# Reshaping a nanobody against a sensor histidine kinase

The target comes from an Actinomycetes two-component sensor histidine kinase: MRESLRTLNASPPALALGVALRADCSAFSDRTGIPAELVVLDQTPPELPSSRSEALVTAVREALLNVEKHAWASAVVVTVGRFGSSITVAVHDDGVGLGEQHRPGIGLTSTADALARLGGSLTVQSDTDGGTAWRARLPC

The starting binder is a 116-residue nanobody: QVQLQESGGGLVQAGGSLRLSCAASGNTSSIILMGWYRQAPGKEREFVAGIMGEFPEYADSVKGRFTISRDNAKNTVYLQMNSLKPEDTAVYYCAALASYEPQWYWGQGTQVTVSS

Predicted structure:
Amino acid sequence: MRESLRTLNASPPALALGVALRADCSAFSDRTGIPAELVVLDQTPPELPSSRSEALVTAVREALLNVEKHAWASAVVVTVGRFGSSITVAVHDDGVGLGEQHRPGIGLTSTADALARLGGSLTVQSDTDGGTAWRARLPC
Amino acid sequence: QVQLQESGGGLVQAGGSLRLSCAASGNTSSIILMGWYRQAPGKEREFVAGIMGEFPEYADSVKGRFTISRDNAKNTVYLQMNSLKPEDTAVYYCAALASYEPQWYWGQGTQVTVSS
Repeated sequence: MRESLRTLNASPPALALGVALRADCSAFSDRTGIPAELVVLDQTPPELPSSRSEALVTAVREALLNVEKHAWASAVVVTVGRFGSSITVAVHDDGVGLGEQHRPGIGLTSTADALARLGGSLTVQSDTDGGTAWRARLPC
Repeated sequence: QVQLQESGGGLVQAGGSLRLSCAASGNTSSIILMGWYRQAPGKEREFVAGIMGEFPEYADSVKGRFTISRDNAKNTVYLQMNSLKPEDTAVYYCAALASYEPQWYWGQGTQVTVSS
């Protein structure tokens, strides 16, 4: 096995975003008691301007807030990686998924708008017997 | 522990098709992402396609030509590769990411060779 996840994508731009996301996972776990882990999926993400990094971090924070409020999850995984010409960050929980009363909050609507203005998107998928996956994507 | 078994590689003419399979066994309930990476001689391993939940992702070089799908009942993912080009020649590796102590698992790889 290669060294742990921290050595998979050690470029400066990936490290900076990864540092912020890892700090957010730790803060979430400290506050909620729910384990949360950052996993870096791609080896060499390109350098991102700060506005793009901030949009991705904001999307993760809003998704983690939704997990805290609604998911009844016992674990959370945040992934970050480059897929083609895009950077993707996803928050996956093992909770109850989205119910009938789900509607986007102001934070998620604002986040989706911010991502769209940068050429990206926010998508969500849930399963009736599994958790929720929130995916924020931005072009590099 | 997760084990991955790939199959379906081989030699094909340009413009042809192949379908790769990867069956996962072991603690498969912890798998949150499965996908395919490839490595051509002298090149770094690169992402090809992945699926998390029902969210597929594709490298730009294969989008529109390759399709990833998953059979949840068998914990198996497939990579349908159409309109193959010589630059698709590589060893294709199945990869899985488990959630409980996030860790990558890799198959042994299967050779795909596309002749012109």

Residues are numbered sequentially along each chain, without antibody numbering conventions. The site is a face of the target's strands and adjoining loops, where hydrophobic Val39, Leu41, Val77 and Phe83 lie among charged residues such as Glu37, Arg135 and Arg137. The nanobody meets it with its three binding loops, CDR1 to CDR3, and part of its framework.

Structures and mutation effects here are all computed predictions, not measurements. Each variant mutates the current lead, the best nanobody so far, and is compared with it.

## Glutamate 54 to tyrosine, proline 56 to isoleucine, tyrosine 58 to leucine, serine 99 to glycine

In CDR2, the backbones of Glu54 and Pro56 hydrogen-bond to the target's Gln125 and Arg135, while Tyr58 brushes its Phe83 and Gly84. CDR3's Ser99 grazes target Val77.

Predicted binding is essentially unchanged, so the starting design remains the lead. The nanobody shifts and both hydrogen bonds go, but Tyr54 reaches the target's Asp127 and Trp104 reaches its Val39, perhaps compensating.

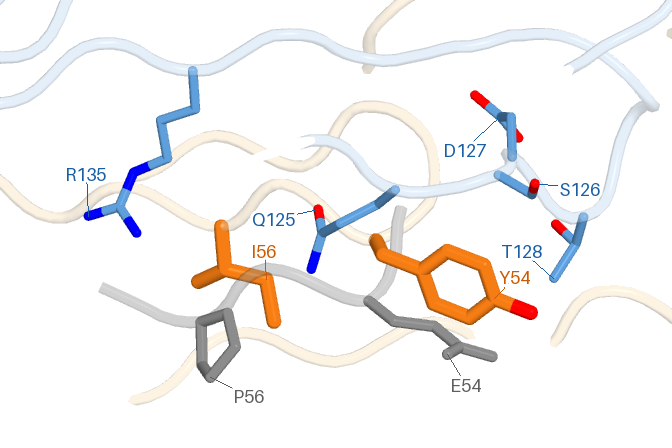
Glutamate 54 to tyrosine and proline 56 to isoleucine near Gln125, Asp127 and Arg135, with old side chains gray, new ones orange and target residues blue. In every panel, a dashed line is a polar contact in that particular model; the discussion ignores those that don't recur across predictions.

## Tyrosine 100 to arginine, glutamine 103 to phenylalanine

Neither original CDR3 residue has a stable contact with the target.

Predicted binding is much stronger, and this variant becomes the lead. In a shifted pose, Arg100 forms a salt bridge with the target's Asp94 and a hydrogen bond with its Ser74, while Phe103 lies against its Glu37 and Val77. Putting two idle positions to work probably explains the gain, though their shares cannot be separated.

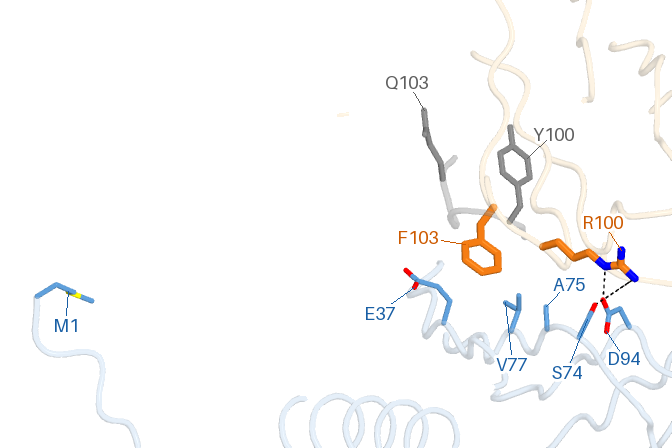
Tyrosine 100 to arginine and glutamine 103 to phenylalanine, with target Glu37, Ser74, Val77 and Asp94.

## Phenylalanine 55 to isoleucine, arginine 100 to tryptophan

CDR2's Phe55 rests against the target's Arg135, and Arg100 holds its Ser74 and Asp94.

The variant underperforms badly in silico and is dropped. No reliable pose emerges, but tryptophan cannot form a salt bridge, and isoleucine lacks the flat ring that suits an arginine neighbor. Either loss could matter.

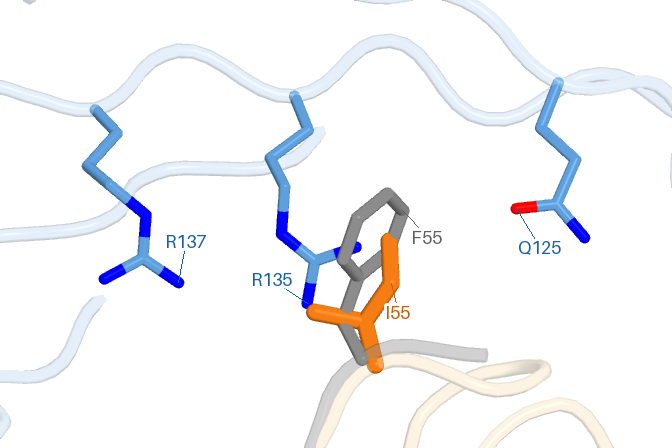
Phenylalanine 55 to isoleucine, overlaid on the earlier pose beside target Gln125, Arg135 and Arg137.

## Serine 29 to phenylalanine, leucine 33 to phenylalanine, serine 99 to isoleucine, proline 102 to alanine

In CDR1, Ser29 has no lasting contact and Leu33 touches the target's Leu41. In CDR3, Ser99 skims target Ala75, Val77 and Asp94, while Pro102 is now unengaged.

Together these mutations are expected to help, and all four carry forward. Ile99 nestles against the target's Ala75, Val77, His92, Asp93 and Asp94, plausibly filling space that serine left open. Phe33 keeps the Leu41 contact, Phe29 and Ala102 add little visible, and Arg100 loses its bond to Ser74. No single mutation can claim the gain.

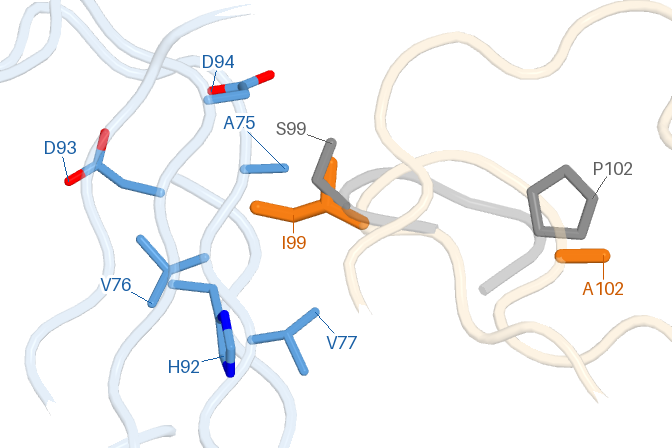
Serine 99 to isoleucine and proline 102 to alanine, with target Ala75, Val77, His92 and Asp94.

## Phenylalanine 29 to methionine, phenylalanine 55 to leucine, glutamate 57 to aspartate, leucine 97 to arginine

Phe29 grazes the target's Asp129, and Phe55 leans on its Gln125 and Arg135. CDR2's Glu57 forms salt bridges with target Arg135 and Arg137, while CDR3's Leu97 covers target Val39.

Predicted binding is far weaker, so the lead stands. The pose moves, Leu55 and Asp57 sit by the target's Phe83, and both salt bridges vanish, perhaps because aspartate is too short. Arg97 pairs with target Glu37 but gives up Val39.

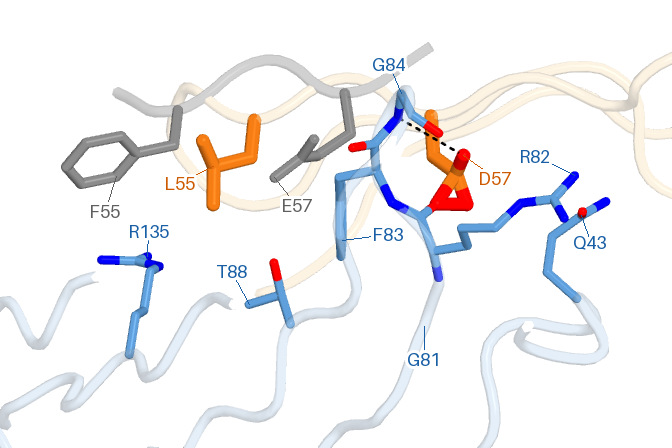
Glutamate 57 to aspartate and phenylalanine 55 to leucine, with target Arg82, Phe83, Gly84 and Arg135.

## Isoleucine 32 to lysine, phenylalanine 33 to leucine, leucine 97 to phenylalanine, isoleucine 99 to aspartate

All four original residues make hydrophobic contacts: Ile32 and Ile99 share the target's Val77 and His92, Phe33 meets its Leu41, and Leu97 its Val39.

This set is expected to hurt severely and is discarded. The model finds no convincing pose. Burying two new charges at a largely nonpolar patch is a likely cost.

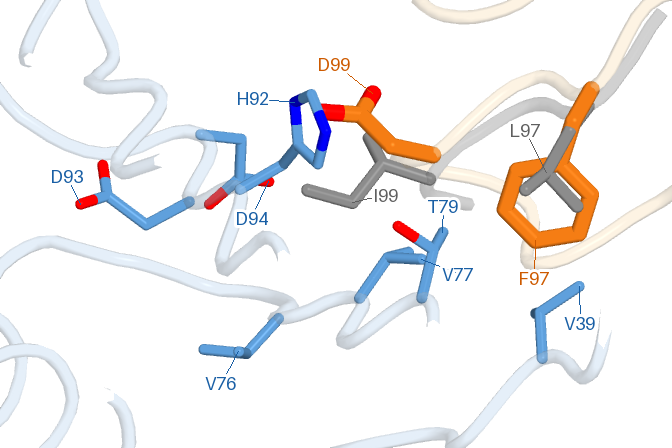
Isoleucine 99 to aspartate and leucine 97 to phenylalanine, with target Val39, Val77, His92 and Asp94.

## Phenylalanine 33 to tryptophan

In CDR1, Phe33 sits against the target's Leu41.

The variant outperforms the current lead in silico and replaces it. Trp33 touches both Leu41 and Phe83 on the target, and the nanobody's Met52 regains a contact with target Ala90. This lone mutation earns the credit, probably because its larger ring spans two hydrophobic side chains.

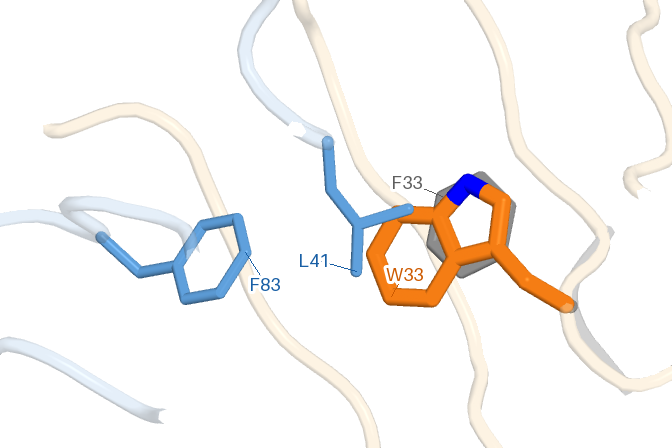
Phenylalanine 33 to tryptophan beside target Leu41 and Phe83.

## Glutamate 57 to leucine, tyrosine 58 to methionine

Glu57 touches the target's Phe83, hydrogen-bonds to its Thr88 and pairs with its Arg135 and Arg137. Tyr58 only skims target Phe83 and Gly84.

Predicted binding is weaker, and neither mutation is kept. Leu57 retains the Phe83 contact but none of the polar ones, while Met58 remains as peripheral as tyrosine. The missing negative charge is the likelier cause.

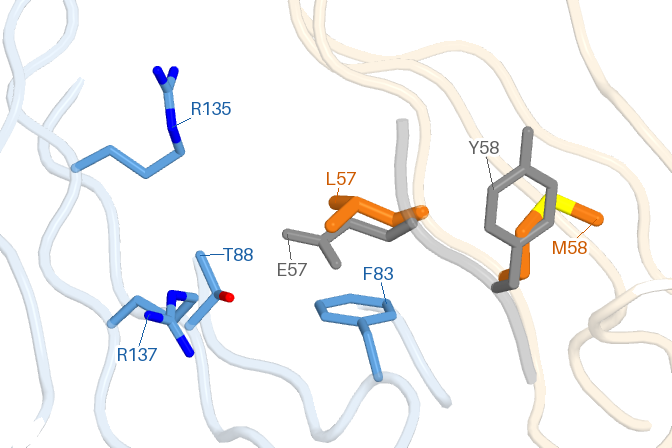
Glutamate 57 to leucine and tyrosine 58 to methionine, with target Phe83, Thr88, Arg135 and Arg137.

## Leucine 97 to isoleucine, isoleucine 99 to threonine

Leu97 contacts the target's Val39, and Ile99 fills the space by its Ala75, Val77 and His92 through Asp94.

The pair underperforms in silico and is set aside. Ile97 still meets Val39, but the smaller, more polar Thr99 loses Val77 and His92, suggesting that this spot needs hydrophobic bulk.

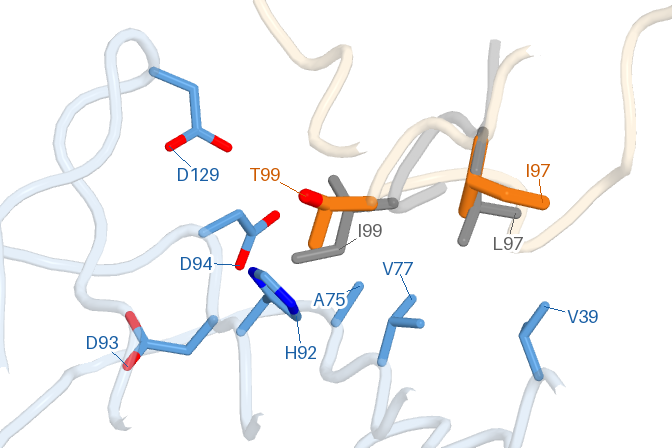
Isoleucine 99 to threonine and leucine 97 to isoleucine, with target Val39, Val77 and His92.

## Isoleucine 32 to leucine, phenylalanine 55 to serine

Ile32 lies on the target's Val77 and His92, and Phe55 on its Arg135.

These mutations are expected to hurt considerably, leaving the lead in place. Leu32 keeps only His92, Ser55 makes no stable contact, and Glu57 loses its bond to target Thr88. Both the branching at 32 and the ring at 55 may matter.

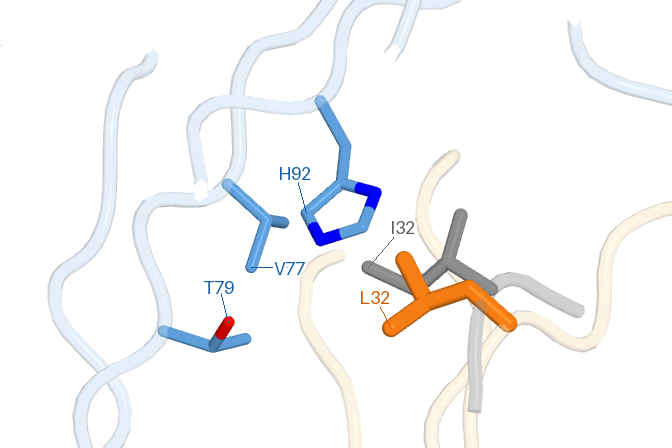
Isoleucine 32 to leucine near target Val77, Thr79 and His92.

## Glycine 53 to glutamine, glutamate 54 to leucine, leucine 97 to phenylalanine, arginine 100 to histidine

CDR2's Gly53 and Glu54 brush the target's Gln125, Leu97 touches its Val39, and Arg100 pairs with its Asp94.

Predicted binding is much weaker, so the variant is passed over. Gln53, Leu54 and Phe97 find new contacts in a shifted pose, but the mostly neutral His100 forms no salt bridge. Ile32 also leaves target His92 and Trp33 leaves target Phe83, losses that seem to outweigh the additions.

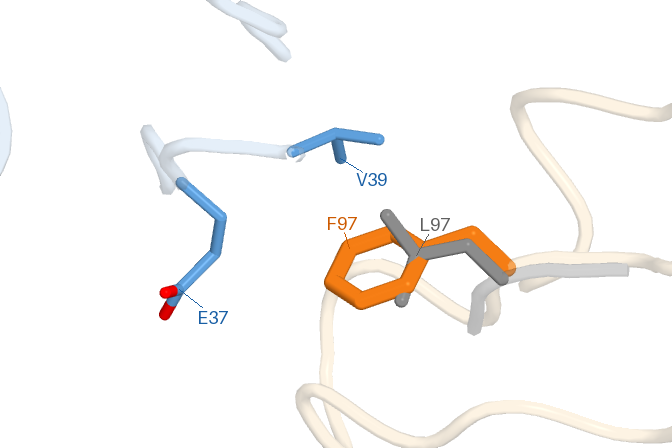
Leucine 97 to phenylalanine by target Glu37 and Val39, with the old binder overlaid on the new pose.

## Tyrosine 58 to glutamate, alanine 102 to isoleucine

Tyr58 lightly touches the target's Phe83 and Gly84, and Ala102 now rests on its Glu37.

In silico, this variant underperforms by a wide margin and is dropped. Glu58 stays marginal and Ile102 adds target Val77, which does not explain the decline. The cost may be indirect, since Trp33 loses target Phe83 and Glu57 loses target Arg137.

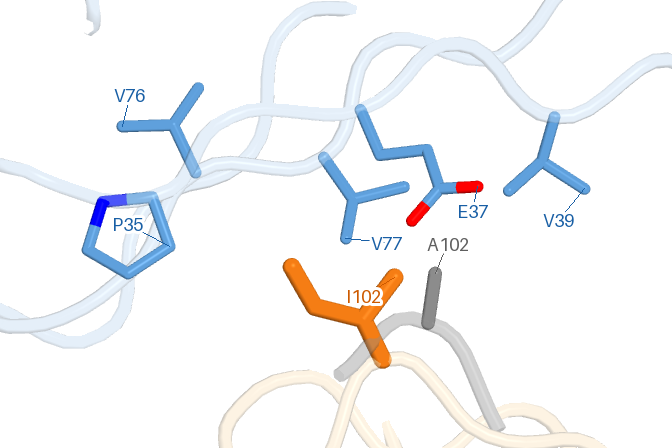
Alanine 102 to isoleucine near target Glu37, Val39 and Val77.

## Tryptophan 33 to leucine, alanine 98 to isoleucine

Trp33 spans the target's Leu41 and Phe83, while CDR3's Ala98 has no regular target contact.

Predicted binding is far weaker, and the lead is retained. Leu33 reaches only Leu41, and Met52 slips off target Ala90, consistent with position 33 needing a large ring. Ile98 gains no contact and might also crowd its own loop.

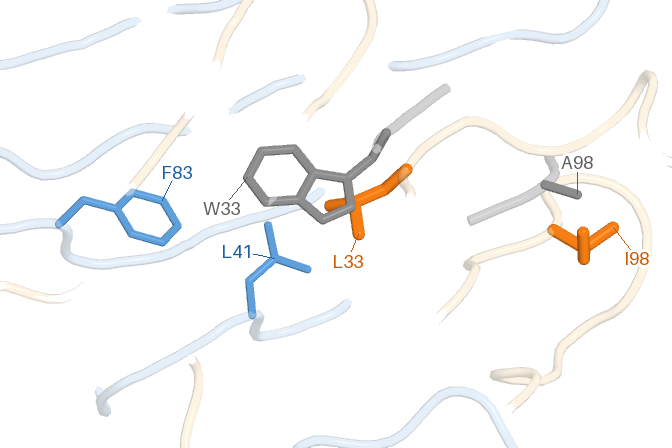
Tryptophan 33 to leucine and alanine 98 to isoleucine, with target Leu41 and Phe83.

## Isoleucine 32 to asparagine, isoleucine 99 to aspartate

Both isoleucines press on the target's Val77 and His92, with Ile99 extending to its Asp93 and Asp94.

The mutations are expected to hurt greatly and are not kept. The nanobody shifts, taking Asn32 to target Ala75 and Asp99 to target Pro35, while Trp33 loses both its usual partners. Polar side chains probably suit this patch poorly, and the target's aspartates may repel Asp99.

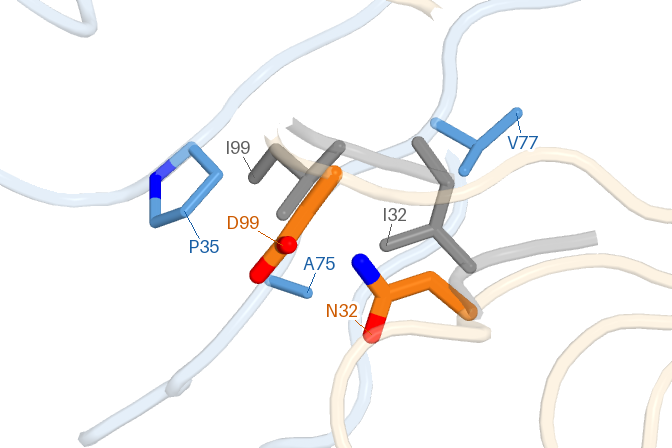
Isoleucine 99 to aspartate and isoleucine 32 to asparagine near target Pro35, Ala75 and Val77, with the old binder overlaid on the new pose.

## Glycine 53 to methionine, arginine 100 to lysine

Gly53 grazes the target's Gln125, and Arg100 forms the salt bridge with its Asp94.

Predicted binding holds about level, so the lead stays. Lys100 preserves the bridge and hydrogen-bonds to target Ser74, suggesting that either positive side chain can serve. Met53 adds contacts with target Gln125, Thr132 and Ala133 without evident net benefit.

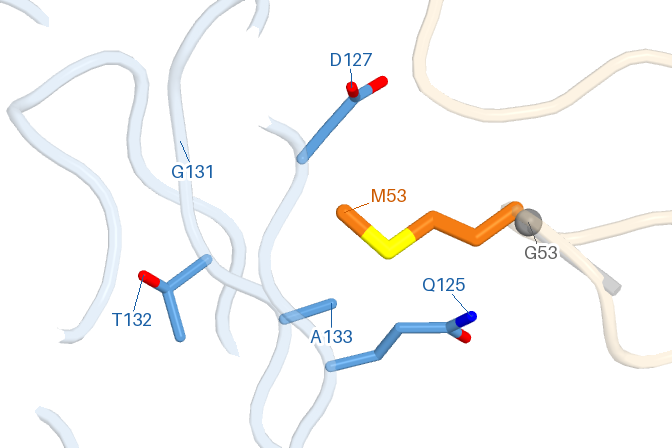
Glycine 53 to methionine beside target Gln125, Thr132 and Ala133.

## The final design

The best design overall is the lead that gained Trp33: QVQLQESGGGLVQAGGSLRLSCAASGNTFSIIWMGWYRQAPGKEREFVAGIMGEFPEYADSVKGRFTISRDNAKNTVYLQMNSLKPEDTAVYYCAALAIREAFWYWGQGTQVTVSS

It also carries Phe29, Ile99, Arg100, Ala102 and Phe103. Its modelled interface is confident, and its predicted binding is much stronger than the starting nanobody's.

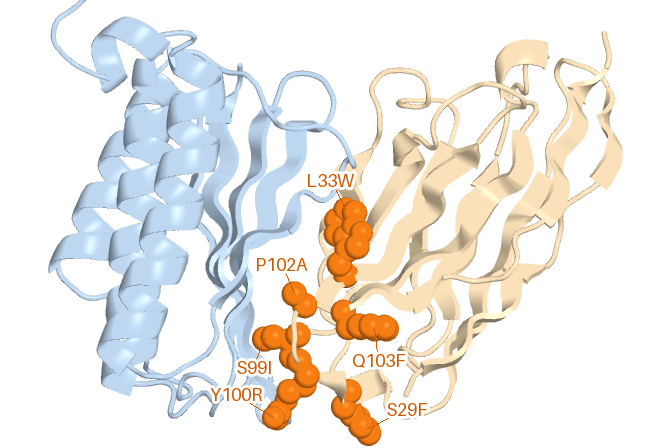
The final complex, with the target pale blue, the binder pale orange and side chains that differ from the start as orange spheres.

## What this target wants

The predictions favor a hydrophobic center: tryptophan at binder position 33 across the target's Leu41 and Phe83, isoleucines at 32 and 99 on its Val77 and His92, and leucine at 97 on its Val39. Around that center they favor matched charges, with arginine or lysine at 100 facing target Asp94 and glutamate at 57 facing target Arg135 and Arg137. Phenylalanine at 55, against Arg135, also looks worth keeping.

They disfavor polar or charged residues at 32 and 99, a smaller side chain at 33, and loss of either charge pairing. Extra contacts seem to offer little when existing ones are displaced. Only position 33 was mutated alone, so the other preferences are inferred from combinations.